The target is a protein from Acuticoccus annotated as a CopG family transcriptional regulator, and the sequence used here may be just one domain of it. The site runs along its hydrophobic N-terminal helix and onto an adjoining surface of helices and loops, where nonpolar side chains mix with acidic ones.

Target sequence: MSRTSLLRAAMLAVAAMGVTPAIAADPSEHTMHVYKTPWCGCCGSWTDYMKSLGYRVEVTELDDLTSLRRQAAVPDEVRGCHITAVDGYVLEGHVPPEAIAKLLDERPDVHGIAVPGMPRGSIGMGDDPKARYDVVTFGAGTAQNSSIFYQAGR

Starting binder, a 71-residue minibinder with two helices joined by a loop: DIITIILIIIEIIIMYEQYKRIYNAMKRAIKRAKKPGPRGKSYIKYLRKRMKKLYKQYIFQLKILLYLLLL

Co-folded model of the target and the binder:
Amino acid sequence: MSRTSLLRAAMLAVAAMGVTPAIAADPSEHTMHVYKTPWCGCCGSWTDYMKSLGYRVEVTELDDLTSLRRQAAVPDEVRGCHITAVDGYVLEGHVPPEAIAKLLDERPDVHGIAVPGMPRGSIGMGDDPKARYDVVTFGAGTAQNSSIFYQAGR
Amino acid sequence: DIITIILIIIEIIIMYEQYKRIYNAMKRAIKRAKKPGPRGKSYIKYLRKRMKKLYKQYIFQLKILLYLLLL
């Protein structure tokens, strides 16, 4: 192999290793489709926070989310208060922006991530950065059980 | 040989422009996260950690390309 061919191969390898896009860290590159009831104040607060971070947000208000949760295959045990679709993932409940960024960076083989219930201090529920609660996965892959994806407040 | 040097220089320029674009996007994300008050602190910390990782990756790749120019 000539030096020129070796150098060109090395250049292509460096280009292949290139700075892969940190597009996941830029909210403005993502559209969130948020589904919430009209009277859910904490869901609205969560939505406003995501807008303030730069996410493009499209809100659909439904009086009942039961049918949508079933279609999105959200298990009952991880149920929160609203549903968000982003980049082919489902977010259930008050998922913090760190967990969303991690999800979009890592692109795990799951349907989505969830914050079950409405933990005190979560985004939209008092917004305490020291509040401790888990973000769990659900769906596909080893899908029978959710697993801890991100631990807030650590 | 001269063609290879030109290609390496082009790659360095492309890498710099890509790094600059991503860096500016992350700076904008941090600026936006500061406006919501105290709830943005942990997210800003996360973003700064990612910026540091991005810089280290860029410098590593740049050093490889500069080494190749010396061959």

Every structure and binding outcome here comes from calculation, not experiment. Each design is compared with the running best, which at first is the starting binder.

## Design 1: position 39

With asparagine in place of Arg39 in the binder's loop, predicted binding is stronger. The arginine lies against target Tyr49 and Ile123 and forms a salt bridge with Asp127. Asparagine keeps all three partners, trading the salt bridge for a hydrogen bond, and the binder backbone at positions 39 and 40 now hydrogen bonds to target Tyr49. A shorter side chain may let the loop settle closer. Asn39 is carried forward.

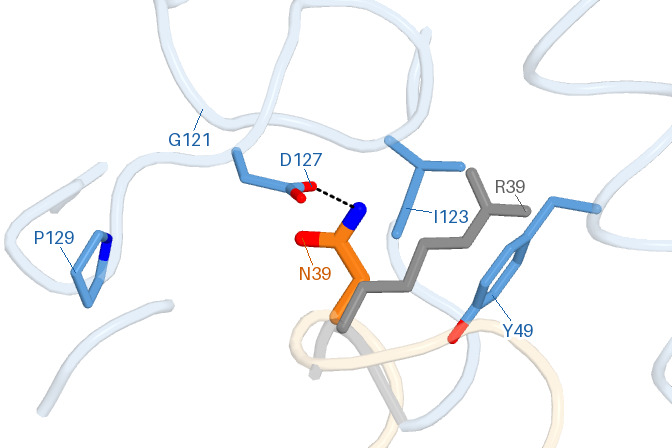
Asparagine in place of Arg39 near target Tyr49, Ile123 and Asp127, with the old side chain gray, the new one orange and target residues blue. Dashes in these pictures mark polar contacts in a single prediction; the text counts only contacts that most of the models share.

## Design 2: positions 22 and 42

Alanine in place of Ile22, together with proline in place of Ser42, improves predicted binding. Ala22, in the binder's first helix, only grazes target Val19 and Ala22, where isoleucine rested against both. Pro42 keeps serine's contact with target Glu98 and adds Pro129. Proline often suits the start of a helix, which is where this one sits, but the pair alone cannot assign credit. Both substitutions join the running best.

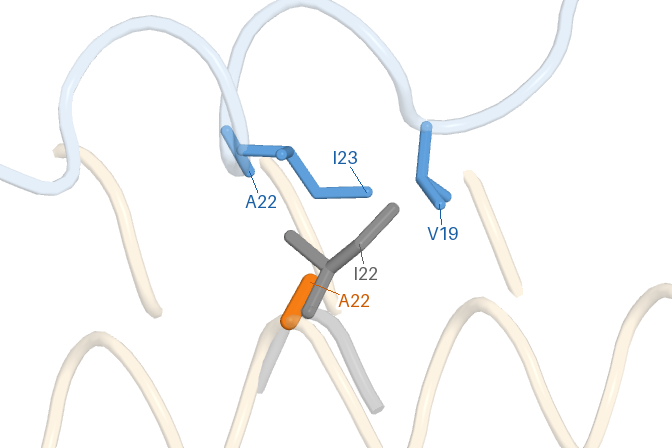
Alanine in place of Ile22, with target Val19, Ala22 and Ile23.

## Design 3: positions 11 and 60

Predicted binding is essentially unchanged by asparagine in place of Glu11 and tyrosine in place of Phe60. Binder position 11 moves from target Ala15 to Leu12, while Tyr60 gives up phenylalanine's contact with target Met17. Other contacts along the target's N-terminal helix come and go, perhaps cancelling out. Neither substitution is kept.

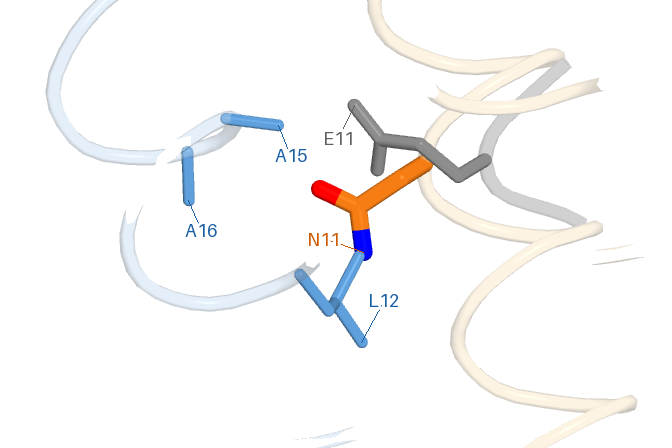
Asparagine in place of Glu11, with target Leu12, Ala15 and Ala16.

## Design 4: position 43

Isoleucine in place of Tyr43 makes predicted binding much weaker. The tyrosine, early in the binder's second helix, spans target Leu53, Pro97 and Glu98. Isoleucine touches the last two but misses Leu53, and binder Asn39 loses target Ile123. Being hydrophobic is apparently not enough without the ring's reach. Tyr43 stays.

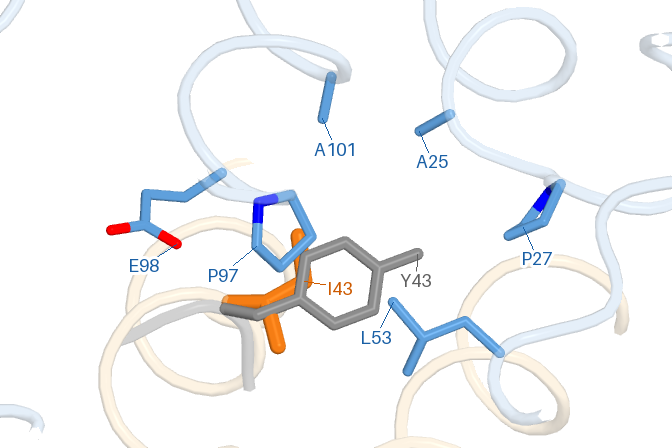
Isoleucine in place of Tyr43, with target Leu53, Pro97, Glu98 and Ala101.

## Design 5: position 71

Tyrosine in place of Leu71, the binder's last residue, leaves predicted affinity about where it was. Leucine touches target Leu7 and makes a backbone hydrogen bond to Arg3, whereas tyrosine finds no lasting partner. These terminal contacts seem to count for little, and the running best stands.

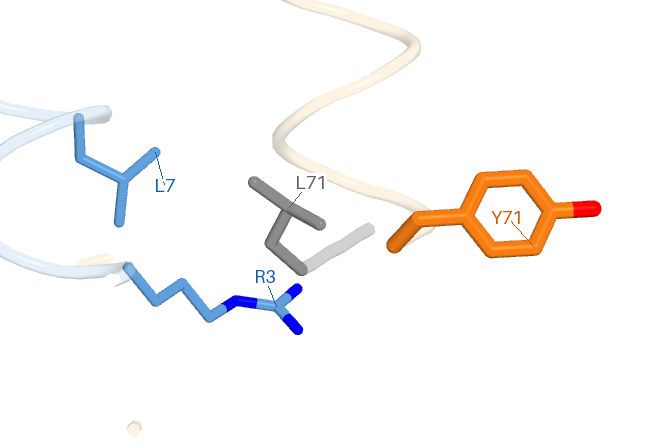
Tyrosine in place of Leu71, with target Arg3 and Leu7.

## Design 6: positions 60 and 65

With tyrosine in place of Phe60 and valine in place of Leu65, the binder is about as likely to bind, by the model. Tyr60 again lacks the contact with target Met17. The shorter Val65 only brushes target Val14, which binder Ile64 also loses. The calculation tolerates this thinner packing, but the pair is not adopted.

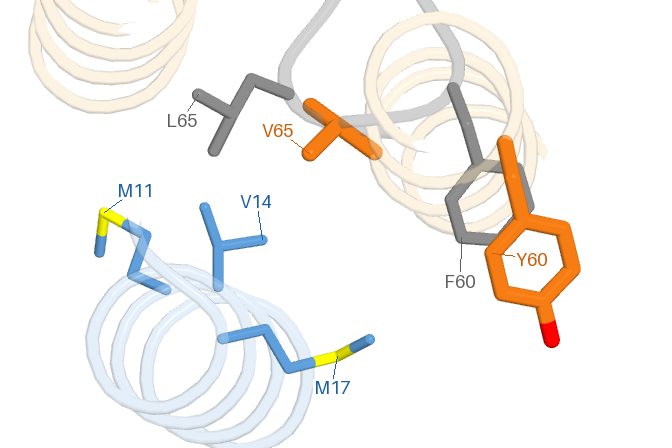
Valine in place of Leu65 and tyrosine in place of Phe60, with target Met11, Val14 and Met17.

## Design 7: positions 65 and 68

Tyrosine in place of Leu65 plus phenylalanine in place of Leu68 has little effect on predicted binding. Tyr65 exchanges packing on target Val14 for glancing contact with Met11 and Ala15. Phe68 holds target Leu7 but not Ala10. The larger rings find no extra grip on this helix, so both leucines remain.

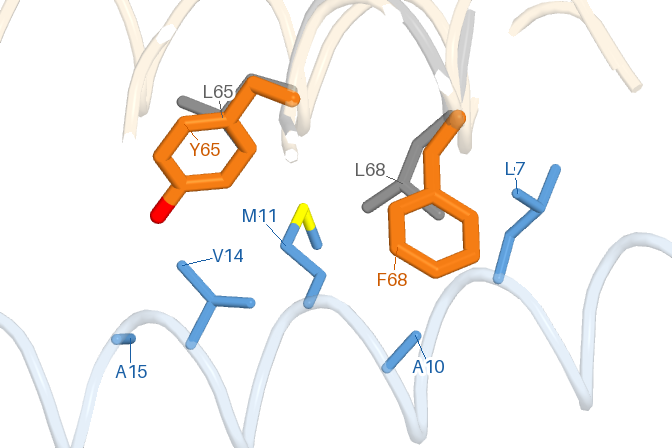
Phenylalanine in place of Leu68 and tyrosine in place of Leu65, with target Leu7, Ala10, Met11, Val14 and Ala15.

## Design 8: position 54

Predicted affinity decreases with proline in place of Leu54. Leucine rests on target Val19, while proline makes no consistent contact, and binder Leu65 loses target Val14. Other designs shed the Val19 contact without penalty, so the likelier cause is the backbone: proline lacks an amide hydrogen and tends to kink the middle of a helix. Leu54 is retained.

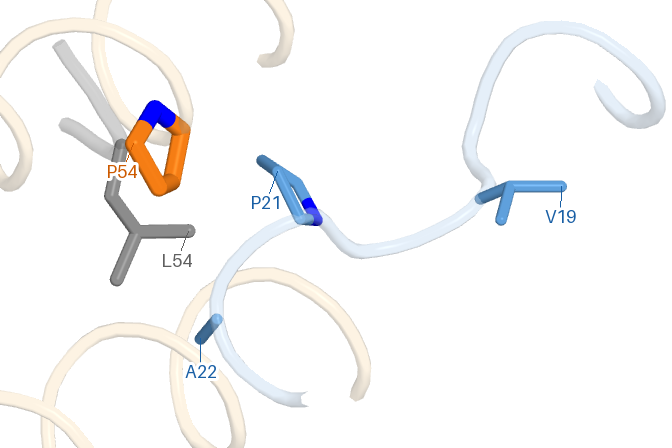
Proline in place of Leu54, with target Val19, Pro21 and Ala22.

## Design 9: position 42

Valine in place of Pro42 is strongly disfavored by the calculation. Valine still touches target Glu98 but loses Pro129. One lost contact hardly explains so large a drop, and proline's rigid backbone may also help set the turn from the binder's loop into its second helix. Pro42 stays.

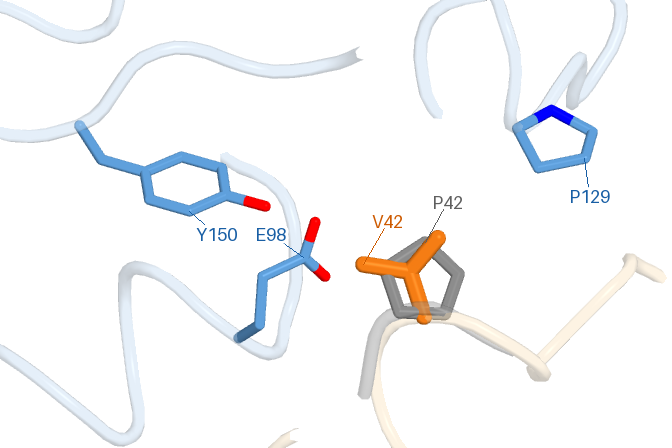
Valine in place of Pro42, with target Glu98, Pro129 and Tyr150.

## Design 10: position 22

Leucine in place of the binder's Ala22 makes no real difference to predicted binding. It turns a light touch on target Ala22 into proper packing, though neither it nor binder Leu54 now meets target Val19. Size seems to matter little here, which hints that proline supplied the gain in design 2. Alanine remains.

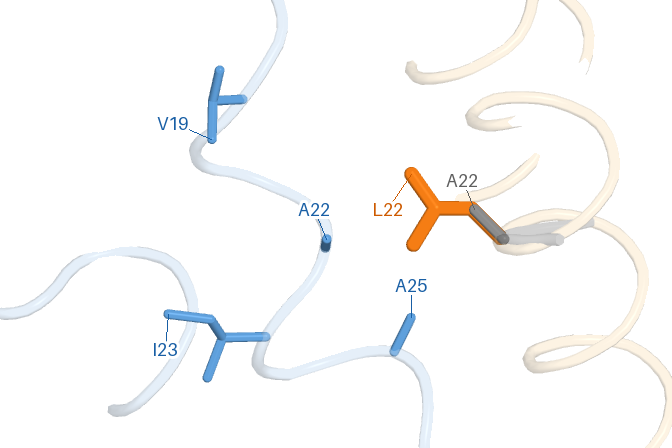
Leucine in place of binder Ala22, with target Val19, Ala22, Ile23 and Ala25.

## Design 11: position 36

With lysine in place of Pro36 in the binder's loop, predicted binding holds level. Lysine keeps proline's contact with target Tyr49 and also touches and hydrogen bonds to Ser52. Meanwhile binder Asn39 loses target Ile123 and binder Pro42 loses target Glu98, possibly offsetting the new bond. The substitution is dropped.

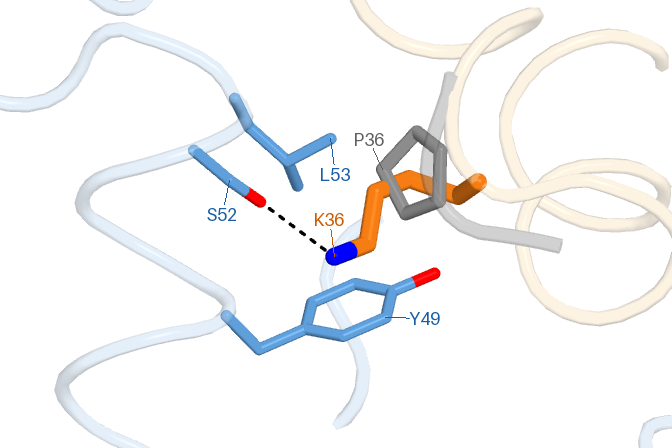
Lysine in place of Pro36, with target Tyr49, Ser52 and Leu53.

## Design 12: position 1

Glycine in place of Asp1 is neither favored nor disfavored by the calculation. The aspartate only skims target Thr4, and glycine has no stable contact. Binder Leu7 and Ile8 also come away from target Met11 at no evident cost, suggesting that this end contributes little. Asp1 is left as it is.

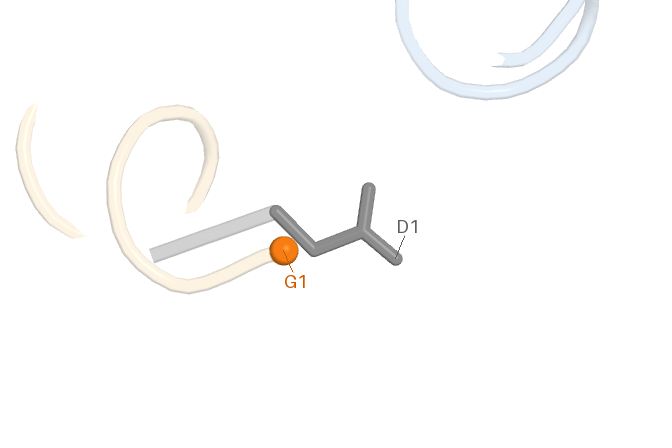
Glycine in place of Asp1, with the old binder laid onto the new pose and no target residue close enough to draw.

## Design 13: positions 39 and 42

Lysine in place of Asn39, combined with serine in place of Pro42, reduces predicted binding. Lysine gains target Tyr49 and a salt bridge to Asp127, and serine hydrogen bonds to target Glu98. However, position 39 loses target Ile123, and both positions lose Pro129. The pair resembles the starting arginine and serine, and again compact packing seems worth more than a salt bridge, though the blame cannot be divided. The running best is unchanged.

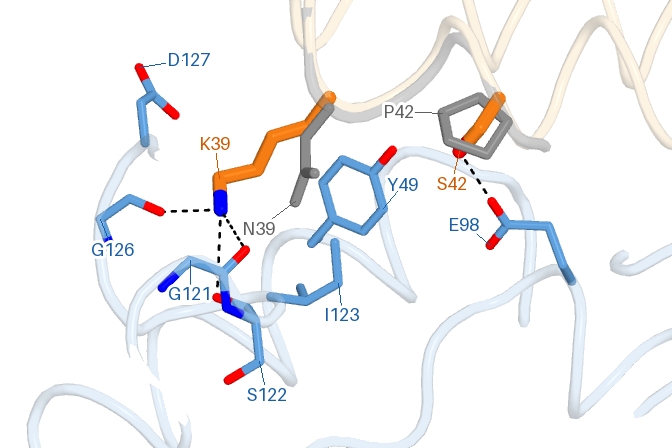
Lysine in place of Asn39 and serine in place of Pro42, with target Tyr49, Glu98, Ile123 and Asp127.

## Design 14: position 68

Predicted affinity stays about the same with tyrosine in place of Leu68. Like phenylalanine before it, tyrosine keeps target Leu7 and lets go of Ala10. This position appears to accept a ring without profiting from it, and Leu68 is kept.

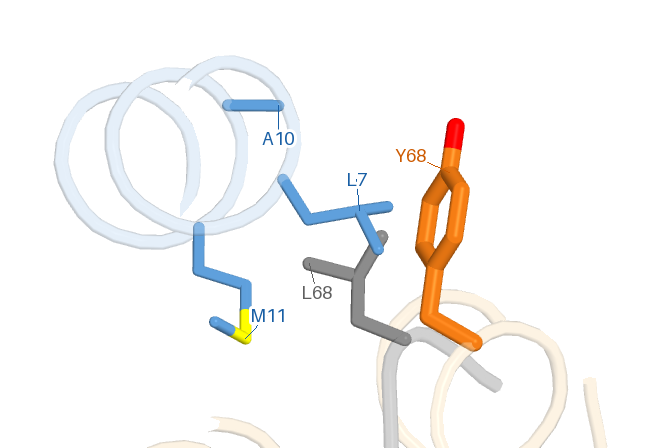
Tyrosine in place of Leu68, with target Leu7, Ala10 and Met11.

## Design 15: position 43

Histidine in place of Tyr43 makes the binder far less likely to bind, by the model. Where tyrosine covers target Leu53, Pro97 and Glu98, the histidine design cannot be placed reliably enough to read its contacts. Histidine is aromatic but smaller and more polar, so together with isoleucine it suggests a need for a large, mostly nonpolar ring. Tyr43 remains.

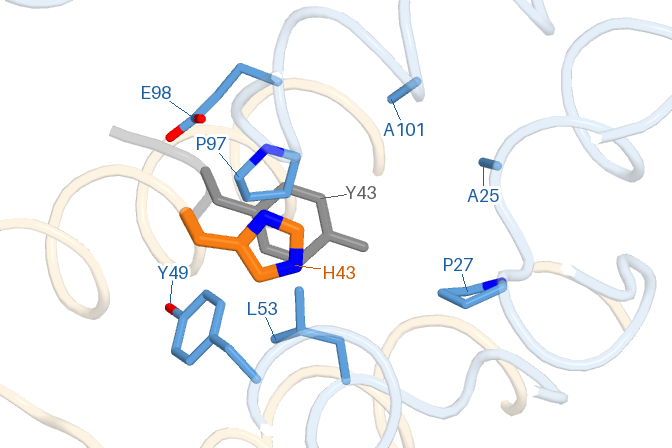
Histidine in place of Tyr43, with target Tyr49, Leu53, Pro97 and Glu98.

## Design 16: position 32

Methionine in place of Arg32, late in the binder's first helix, increases predicted affinity. Arginine forms a salt bridge with target Asp26 and touches Leu53 and Gly54, whereas methionine rests on Ser52. The binder shifts: its Lys35 reaches target Tyr49, and its Pro36 moves from Tyr49 to target Asp127 and Pro129. Giving up the salt bridge may free the loop to seat better. Met32 is carried forward.

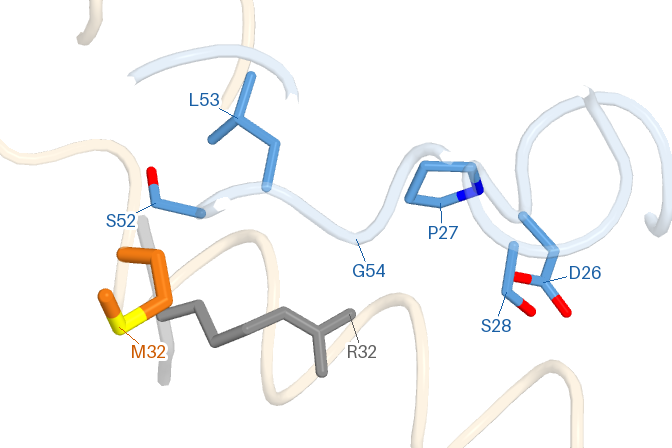
Methionine in place of Arg32, with target Asp26, Ser52, Leu53 and Gly54.

## What this target wants

Design 16 is the best overall, carrying Ala22, Met32, Asn39 and Pro42. Its predicted binding is much stronger than the starting binder's, and its interface is modelled with confidence.

Final binder: DIITIILIIIEIIIMYEQYKRAYNAMKRAIKMAKKPGPNGKPYIKYLRKRMKKLYKQYIFQLKILLYLLLL

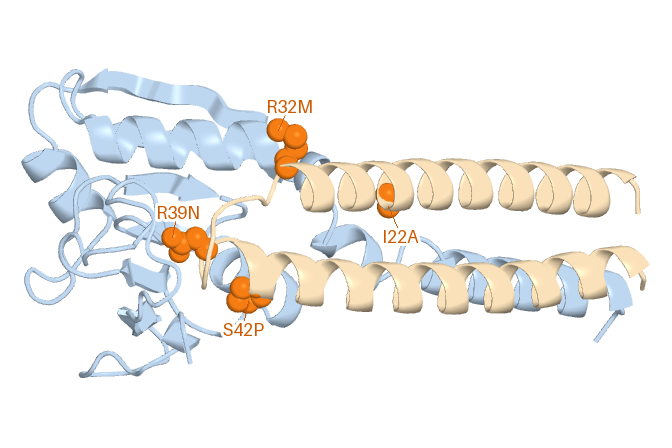
The whole final complex, with the target pale blue, the binder pale orange and side chains that differ from the start as orange spheres.

The predictions put most weight on the binder's loop and the start of its second helix. They favor tyrosine at 43, covering target Leu53, Pro97, Glu98 and Ala101, and proline at 42, beside target Glu98. At 39 they favor the short, neutral asparagine, which in the final model touches target Ile123 and hydrogen bonds to Tyr49, Gly121 and Tyr133. At 32 they prefer methionine to arginine. Binder Tyr46 and Arg50 both bond to target Asp105, but neither was varied.

Nonpolar residues in the binder's C-terminal stretch line the target's N-terminal helix, where the calculation tolerates several substitutions and gains nothing from bigger rings. Positions 1, 22 and 36 look similarly forgiving. The predictions argue against a smaller side chain at 43, valine at 42, a mid-helix proline at 54, and giving up close loop packing for a salt bridge to target Asp127.